Mutating a minibinder against a CheW-like domain

The starting design was a 67-residue helical minibinder that sat with its first two helices, and the loop between them, against a surface made mostly of strands. Its target was a CheW-like domain-containing protein from Pseudomonadota, possibly represented here by a single domain. All structures were modeled, so every effect on binding is a prediction rather than a measurement.

Target sequence: MLFLVFQLDAERYALDAATVTAVLPRVELRRLPQAHAAVAGVFDYRGEVVPVIDLCALALQRPARDAMSTRIVLADYLDRSGGARRLGLLAERVVDTVRLPEEAFAPSGVDQPQARYLGPVARDAHGLLQRIGVRELLPEAVHDLLFVQAAQA

Starting binder sequence: MTNDEILDVIIKGYLRYDPAKDGFDPFELHNEMKKNGELEEIKTLDDLKKVLRKHLSPDVYDMVMNN

Backbone model:
């Protein structure tokens, strides 16, 4: 399997490249007043309004730094209701990929109910990396704000 | 080469440079190669280089393959 690798501070994370539809530079985002602190904003991608989550804001409670390797990763996923969704992930140090078999990932052995997007862990030549789940990245309230309430309006 | 190996080469090349370079999206390129039946033709890195020269301008090709 192919994984896109990014970092939160010194820790490496893996995203299934099969869910990724684009890796974009950091583009200007329209801010959403009073949205969750992890919501960096929205932008228009080919006629579709796409929300963007700042992974540094979500996991580290600081904004992602403005560097050349800070990028927006577009990921598609099916939500819990089976609806097709697209999300932008603003992440630092999006600079590499790794090929690993699924069997290389094992449970972390640590229950983290506050960070359910953290999945199993593997090791490569550069050390540990942890798989993330895109569906689990959105806090439930943020998901409802971005997708469910907009559909009802 | 497998589809994952081909995509890995293309993404790594893209990630080495400023992503503001226009006209190149590694995921769209890989999908185009799949639609054209080109992924099945690529057995070696040299095969991949030939196909990439068809899709990419010389400057973008050098950016992907020669760093």
């Amino acid at each position: 399997m192919l994984f896109l690798v990014f970092q939160l501070d010194a820790e490496r994370y893996a995203l299934d490249a099969a869910t990724v539809t684009a890796v974009l530079p950091r583009v200007e985002l329209r801010r959403l007043p009073q949205a969750h602190a992890a919501v960096a904003g929205v932008f228009d991608y080919r006629g579709e309004v796409v929300p963007v989550i700042d992974l540094c804001a979500l996991a580290l409670q600081r904004p992602a730094r403005d560097a050349m390797s800070t990028r927006i990763v577009l990921a598609d996923y099916l939500d819990r209701s089976g609806g097709a969704r697209r999300l932008g992930l603003l992440a630092e140090r999006v600079v590499d990929t790794v090929r690993l078999p699924e069997e290389a990932f094992a449970p972390s052995g640590v229950d983290q109910p506050q960070a359910r997007y953290l999945g199993p862990v593997a090791r490569d030549a550069h050390g540990l990396l942890q798989r993330i789940g895109v569906r689990e990245l959105l806090p439930e309230a943020v998901h409802d704000l971005l997708f469910v309430q907009a559909a009802q309006a | 080469m497998t589809n994952d190996e081909i995509l890995d080469v293309i993404i790594k090349g893209y990630l080495r440079y400023d992503p503001a370079k226009d006209g190149f999206d590694p995921f769209e390129l890989h999908n185009e190669m799949k639609k054209n039946g080109e992924l099945e033709e690529i057995k070696t890195l040299d095969d991949l280089k030939k196909v990439l020269r068809k899709h990419l301008s010389p400057d973008v090709y050098d950016m992907v393959m020669n760093n």

The binder's helix 1 ran along target Leu2 and the stretch from Val94 to Arg99. From helix 2, Phe27 covered target Val20 through Ala22 and Val23, while Glu28 paired with target Arg46. Each trial mutated the best design so far, the incumbent, and was judged against it.

Trial 1 combined Asp8Ser and Ile11Val in helix 1. Asp8 had touched target Leu2, hydrogen-bonded to Thr97 and formed a salt bridge with Arg99, while Ile11 rested on that same threonine. I'd call the pair neutral for predicted binding, and the incumbent stayed. Ser8 kept the Leu2 and Thr97 contacts but lost Arg99, Val11 still met Thr97, and binder Lys12 traded its hydrogen bonds there for packing. A tie like this could hide opposing effects.

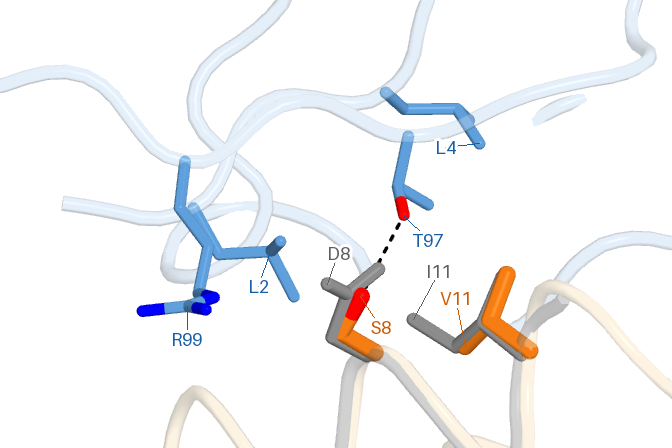
Asp8Ser and Ile11Val near target Leu2, Leu4, Thr97 and Arg99, with old side chains gray, new ones orange and target residues blue. In every panel, a dashed line is a polar contact in that particular model; a bond that most other predictions lack is treated as absent in the text.

Trial 2 paired Tyr17His in the loop with Asn31Arg in helix 2. Tyr17 had only grazed target Arg71, and Asn31 had no lasting contact. The modeled complex was likely tighter, and this variant became the incumbent. The backbone of His17 hydrogen-bonded to target Arg71, Arg31 reached the backbone of target Thr21, and binder Asp4 gained contacts with target Met1 and the Leu2 backbone. Arginine's reach may have helped, but neither mutation was tested alone.

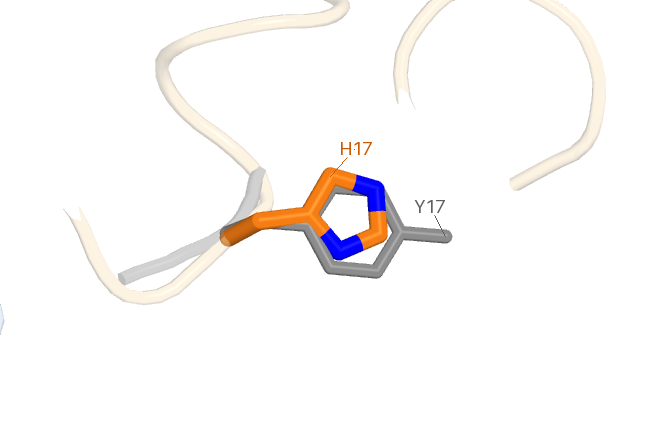
Tyr17His, with no target residue close enough to be drawn.

Trial 3 made Asp4Tyr and Lys12Asn in helix 1. Asp4 had lain against target Met1 and Leu2, bonding to the latter's backbone, while Lys12 formed a salt bridge with target Asp96 and hydrogen bonds with Thr97. The predicted outcome was a greatly destabilized complex, and both were dropped. The variant could not be placed reliably, so its contacts were unknown. Added bulk at position 4 and lost charge pairing at 12 were both plausible causes.

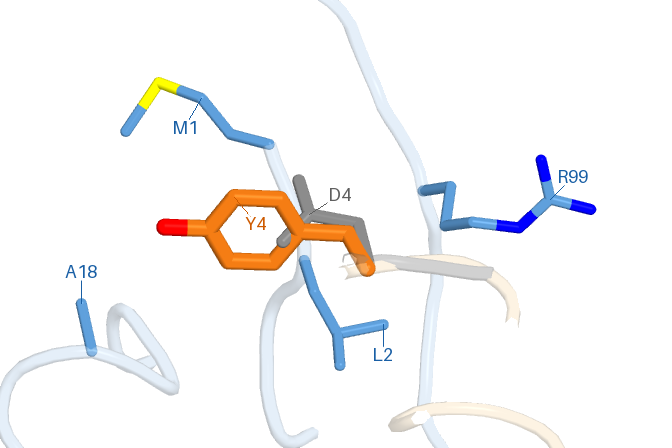
Asp4Tyr laid onto the earlier design's pose, near target Met1, Leu2, Ala18 and Arg99.

Trial 4, Glu28Asp, shortened the helix 2 side chain that paired with target Arg46. I'd call it neutral for predicted binding, so Glu28 remained. Aspartate made the same salt bridge, suggesting that this pairing tolerated either length of acid.

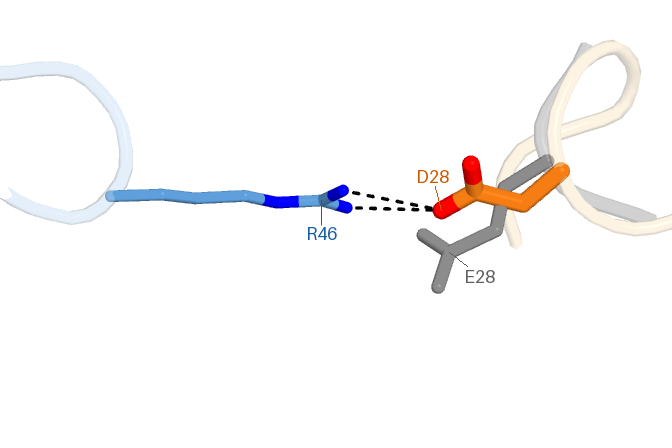
Glu28Asp beside target Arg46.

Trial 5, Pro19Phe, replaced a loop residue that rested on target Pro25 and Arg71. The modeled complex was likely no different in strength, and the incumbent held. The aromatic ring kept both contacts and added target Val23 and Leu24, but binder Tyr14 lost its hydrogen bond to the Val23 backbone. Gain and loss may have canceled.

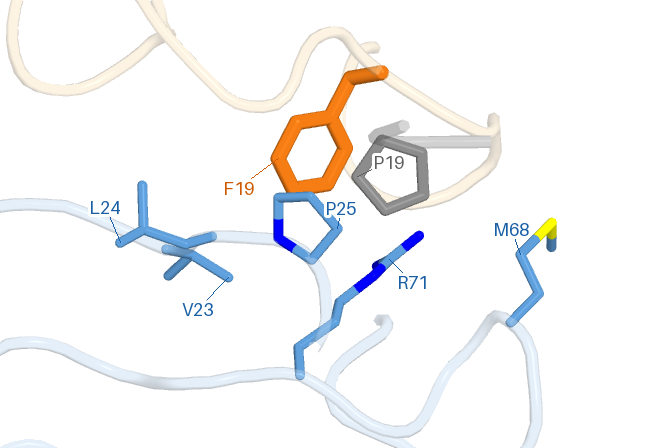
Pro19Phe with target Val23, Leu24, Pro25, Met68 and Arg71.

Trial 6, Pro19Met, put a flexible side chain in place of the same proline beside target Pro25 and Arg71. The predicted outcome was essentially unchanged stability, and proline stayed. Met19 found no consistent partner, and binder Asp4 lost its bond to the target backbone. Since neither more nor less packing mattered much, position 19 probably contributed little.

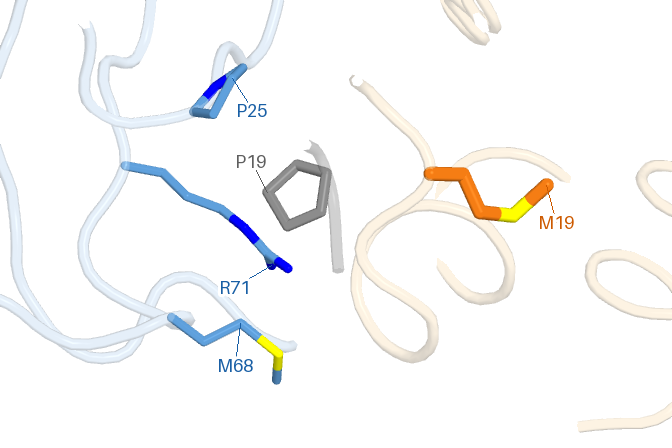
Pro19Met with target Pro25, Met68 and Arg71.

Trial 7 made Asp4Phe alone, where aspartate had touched target Met1 and Leu2 and bonded to the Leu2 backbone. I'd call it a heavy loser for predicted binding, and it was discarded. Phenylalanine still lay against both residues, but the hydrogen bond was gone. The site seemed to prefer a small polar or acidic group to an aromatic ring, which also fitted the variant carrying Asp4Tyr.

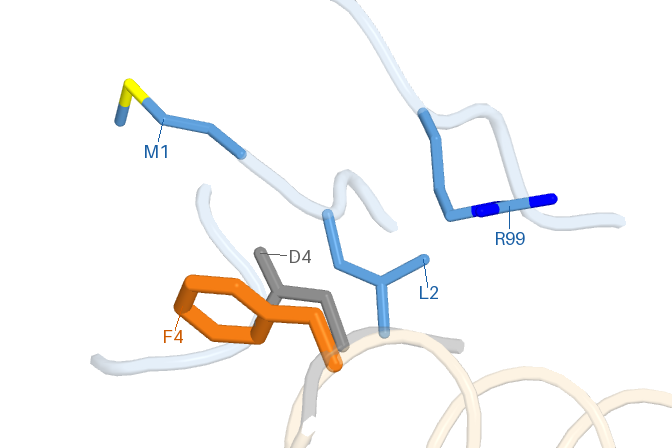
Asp4Phe near target Met1, Leu2 and Arg99.

Trial 8, Glu5Gln, removed the charge from a helix 1 residue that leaned on target Arg99 and formed a salt bridge with it. The modeled complex was likely about as tight as before, so Glu5 stayed. Glutamine kept the packing without the bridge, perhaps at little cost because binder Asp8 also paired with that arginine.

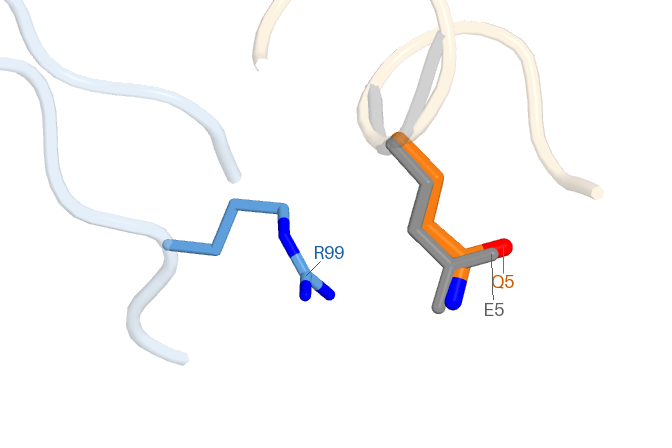
Glu5Gln beside target Arg99.

Trial 9 combined Leu15Val in helix 1 with Glu28Met in helix 2. Leu15 had nestled among target Arg71, Val94, Val95 and Asp96, and Glu28 had paired with target Arg46. The predicted outcome was a destabilized complex, and neither was kept. The shorter Val15 retained a backbone hydrogen bond to Arg71 but no longer packed against it or Val94. Met28 touched Arg46 without a complementary charge. Either loss could have outweighed a new salt bridge between binder Arg16 and target Asp96.

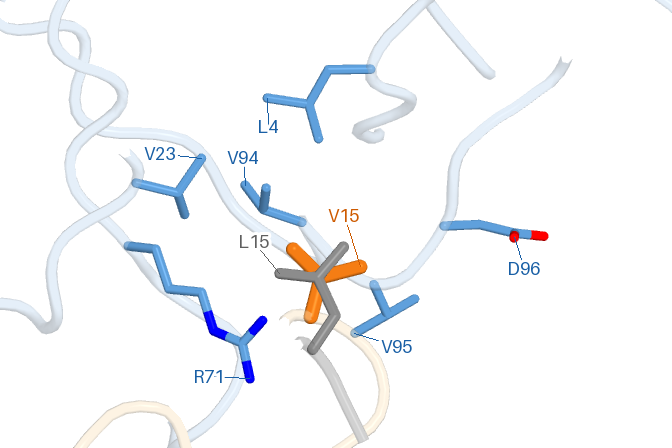
Leu15Val among target Leu4, Val23, Arg71, Val94, Val95 and Asp96.

Trial 10 made Ile11Val alone, trimming the residue that rested on target Thr97. I'd call it a winner for predicted binding, and it joined His17 and Arg31 in the incumbent. Valine met the same threonine, so the contacts did not explain the gain. The result hinted that Asp8Ser had masked a benefit in trial 1, although the background had since changed.

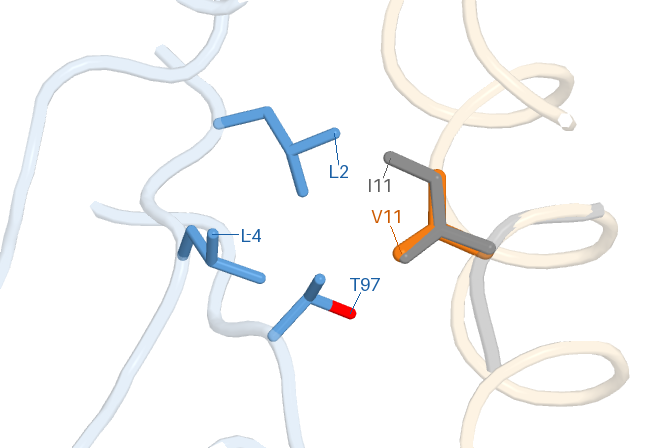
Ile11Val near target Leu2, Leu4 and Thr97.

Trial 11 paired Leu7Lys in helix 1 with Asp25Ile in the loop. Leu7 had lain against target Leu2, and Asp25 against target Ala22. The modeled complex was likely far looser, and the incumbent stood. Lys7 still reached Leu2, while Ile25 only skimmed target Ala22 and Arg46. A charge beside a hydrophobic leucine could have been costly, as could losing the loop's aspartate, and the trial did not separate them.

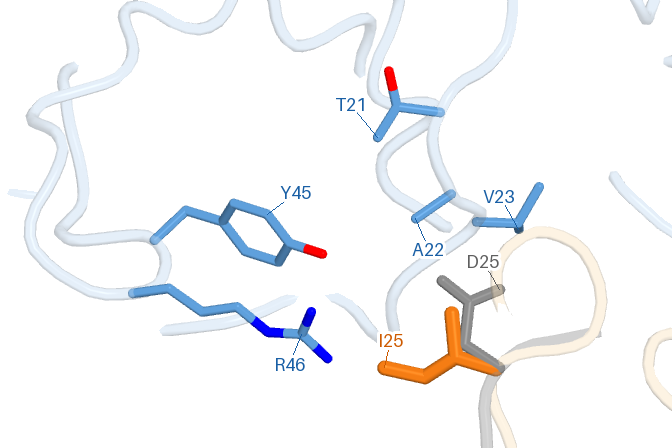
Asp25Ile with target Thr21, Ala22, Val23, Tyr45 and Arg46.

Trial 12 made Asp8Phe and Glu28Thr. The two acids had formed salt bridges with target Arg99 and Arg46, respectively, and Asp8 also touched target Leu2 and bonded to Thr97. The predicted outcome was strong destabilization, so both were rejected. Phe8 offered its neighbors only packing, Thr28 made just glancing contacts, and binder Lys12 lost its hydrogen bonds to Thr97. The combined loss of polar interactions was the likely cause.

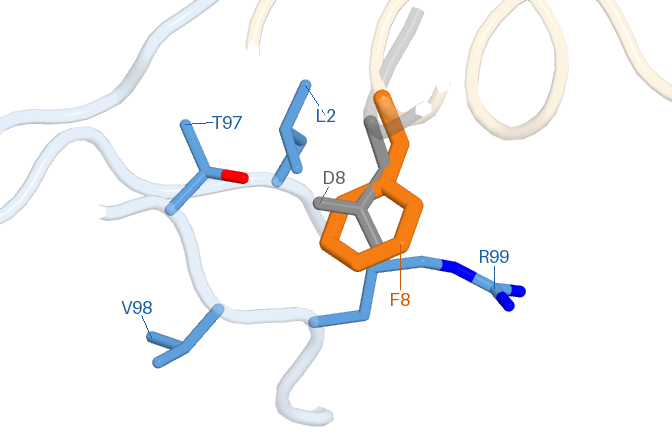
Asp8Phe near target Leu2, Thr97, Val98 and Arg99.

Trial 13, Asp22Met, changed a loop residue with no persistent target contact. I'd call it a big winner for predicted binding, and it entered the incumbent. Met22 had no regular partner either. However, binder Asp25 gained a hydrogen bond to the backbone of target Val23, and Arg31 packed against target Thr21 as Phe27 lost that contact. The benefit may have been indirect, perhaps through the way the loop settled.

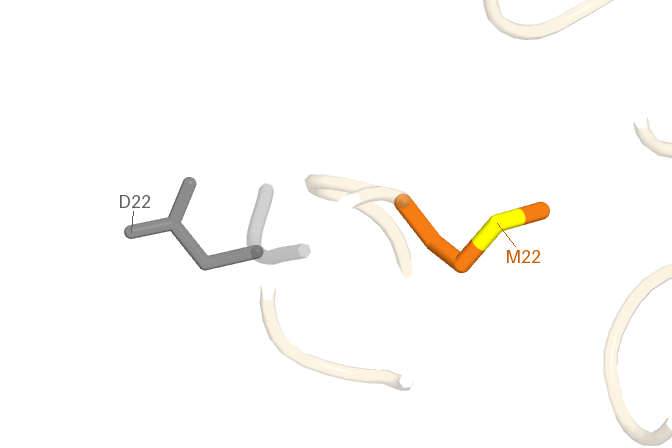
Asp22Met, with the old binder laid onto the new pose and no target residue close enough to be drawn.

Trial 14, Phe27Arg, replaced the helix 2 ring that covered target Ala17, Val20, Ala22 and Val23. The modeled complex was likely much looser, and Phe27 stayed. Arginine instead touched target Ala18 and bonded to the Val20 backbone, while binder Asp25 and Arg31 lost their bonds to the target backbone. This patch of small nonpolar residues apparently suited a hydrophobic ring far better than a charged chain.

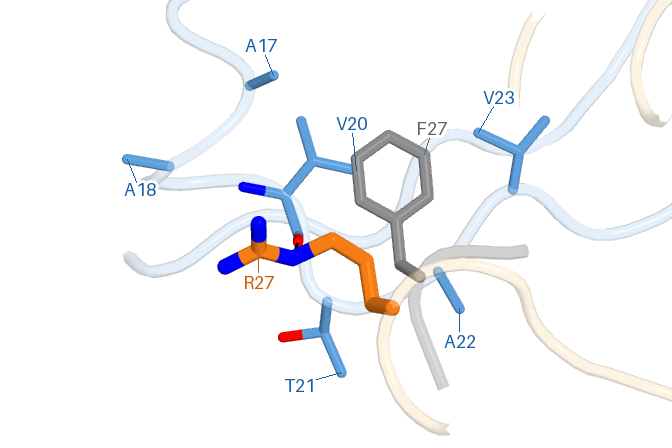
Phe27Arg with target Ala17, Ala18 and Val20 through Val23.

Trial 15 combined His17Glu and Asp25Ala in the loop. His17 had bonded through its backbone to target Arg71, while Asp25 touched target Ala22 and bonded to the Val23 backbone. The predicted outcome was a less stable complex, and the pair was dropped. Glu17 preserved the backbone bond, whereas Ala25 lost its hold on the target. That pointed toward position 25, although an effect of the new charge at 17 could not be excluded.

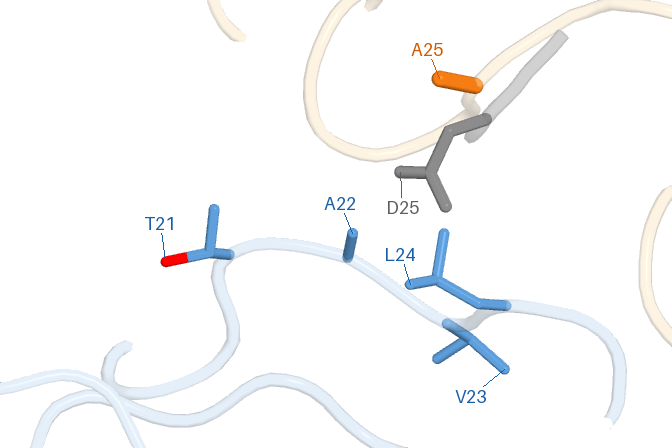
Asp25Ala near target Thr21, Ala22, Val23 and Leu24.

Trial 16, Tyr14His, altered a helix 1 residue that hydrogen-bonded to the backbone of target Val23. I'd call it neutral for predicted binding, and tyrosine remained. Histidine lost the bond and merely brushed target Arg71. New packing may have compensated, as binder Leu15 and Pro26 met Val23 and Pro19 met Arg71.

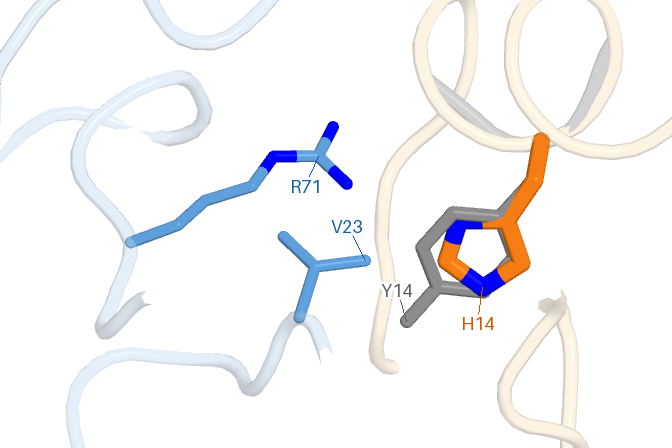
Tyr14His with target Val23 and Arg71.

Trial 17 repeated Glu5Gln on the current incumbent, where Glu5 still paired with target Arg99. The modeled complex was likely no tighter or looser, and the mutation was not kept. Gln5 again packed against the arginine without a salt bridge, supporting the idea that this charge was dispensable.

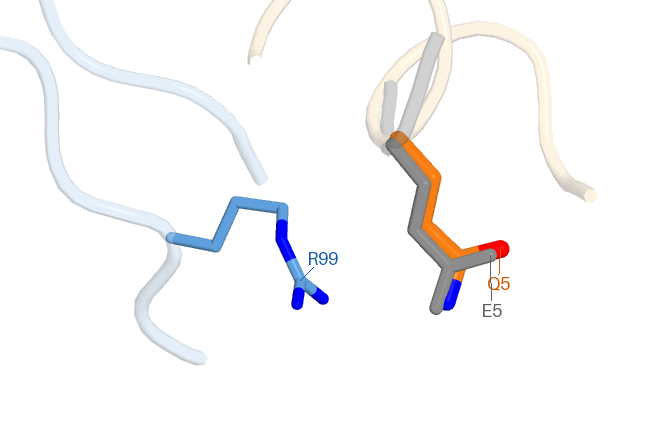
Glu5Gln next to target Arg99.

Trial 18 paired Asn3Asp in helix 1 with Met63Gln in helix 4, where neither original residue had a sustained target contact. The predicted outcome was a complex of about the same stability, and the incumbent held. Both new residues also stayed off the interface, and added packing by binder Tyr14, Pro19 and Phe27 brought no evident benefit.

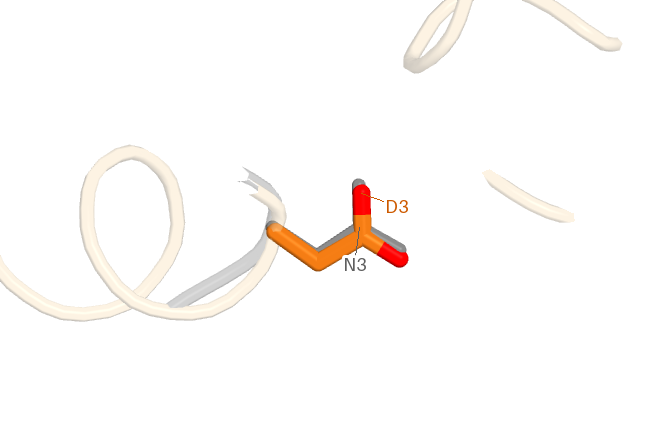
Asn3Asp, with no target residue close enough to be drawn.

The best design overall was the incumbent from trial 13, carrying Ile11Val, Tyr17His, Asp22Met and Asn31Arg. It was predicted to bind far better than the starting design, and its interface was modeled with confidence.

Final binder sequence: MTNDEILDVIVKGYLRHDPAKMGFDPFELHREMKKNGELEEIKTLDDLKKVLRKHLSPDVYDMVMNN

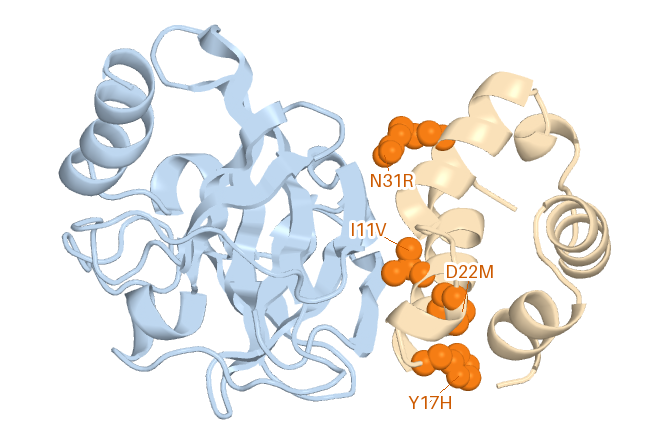
The whole final complex, with the target pale blue, the binder pale orange and side chains that differ from the start as orange spheres.

Against this target, the predictions favored hydrophobic packing bordered by well-placed polar groups. Single mutations made the clearest case for a hydrophobic ring at binder position 27 over the target's alanine and valine patch, aspartate at 4 beside target Leu2, valine at 11 against target Thr97, and methionine at 22 despite its lack of direct contact. Paired mutations gave more tentative support to leucines at 7 and 15, lysine at 12 facing target Asp96, acids at 8 and 28 facing target Arg99 and Arg46, aspartate at 25 reaching the target backbone, and His17 together with Arg31.

Binder positions 3, 5, 14, 19 and 63 tolerated the replacements tried, and position 28 accepted either acid. The predictions argued against an aromatic ring at 4 or arginine at 27 and, less certainly, against a charge at 7, a shorter side chain at 15, or removing the charged groups at 8, 12, 25 and 28.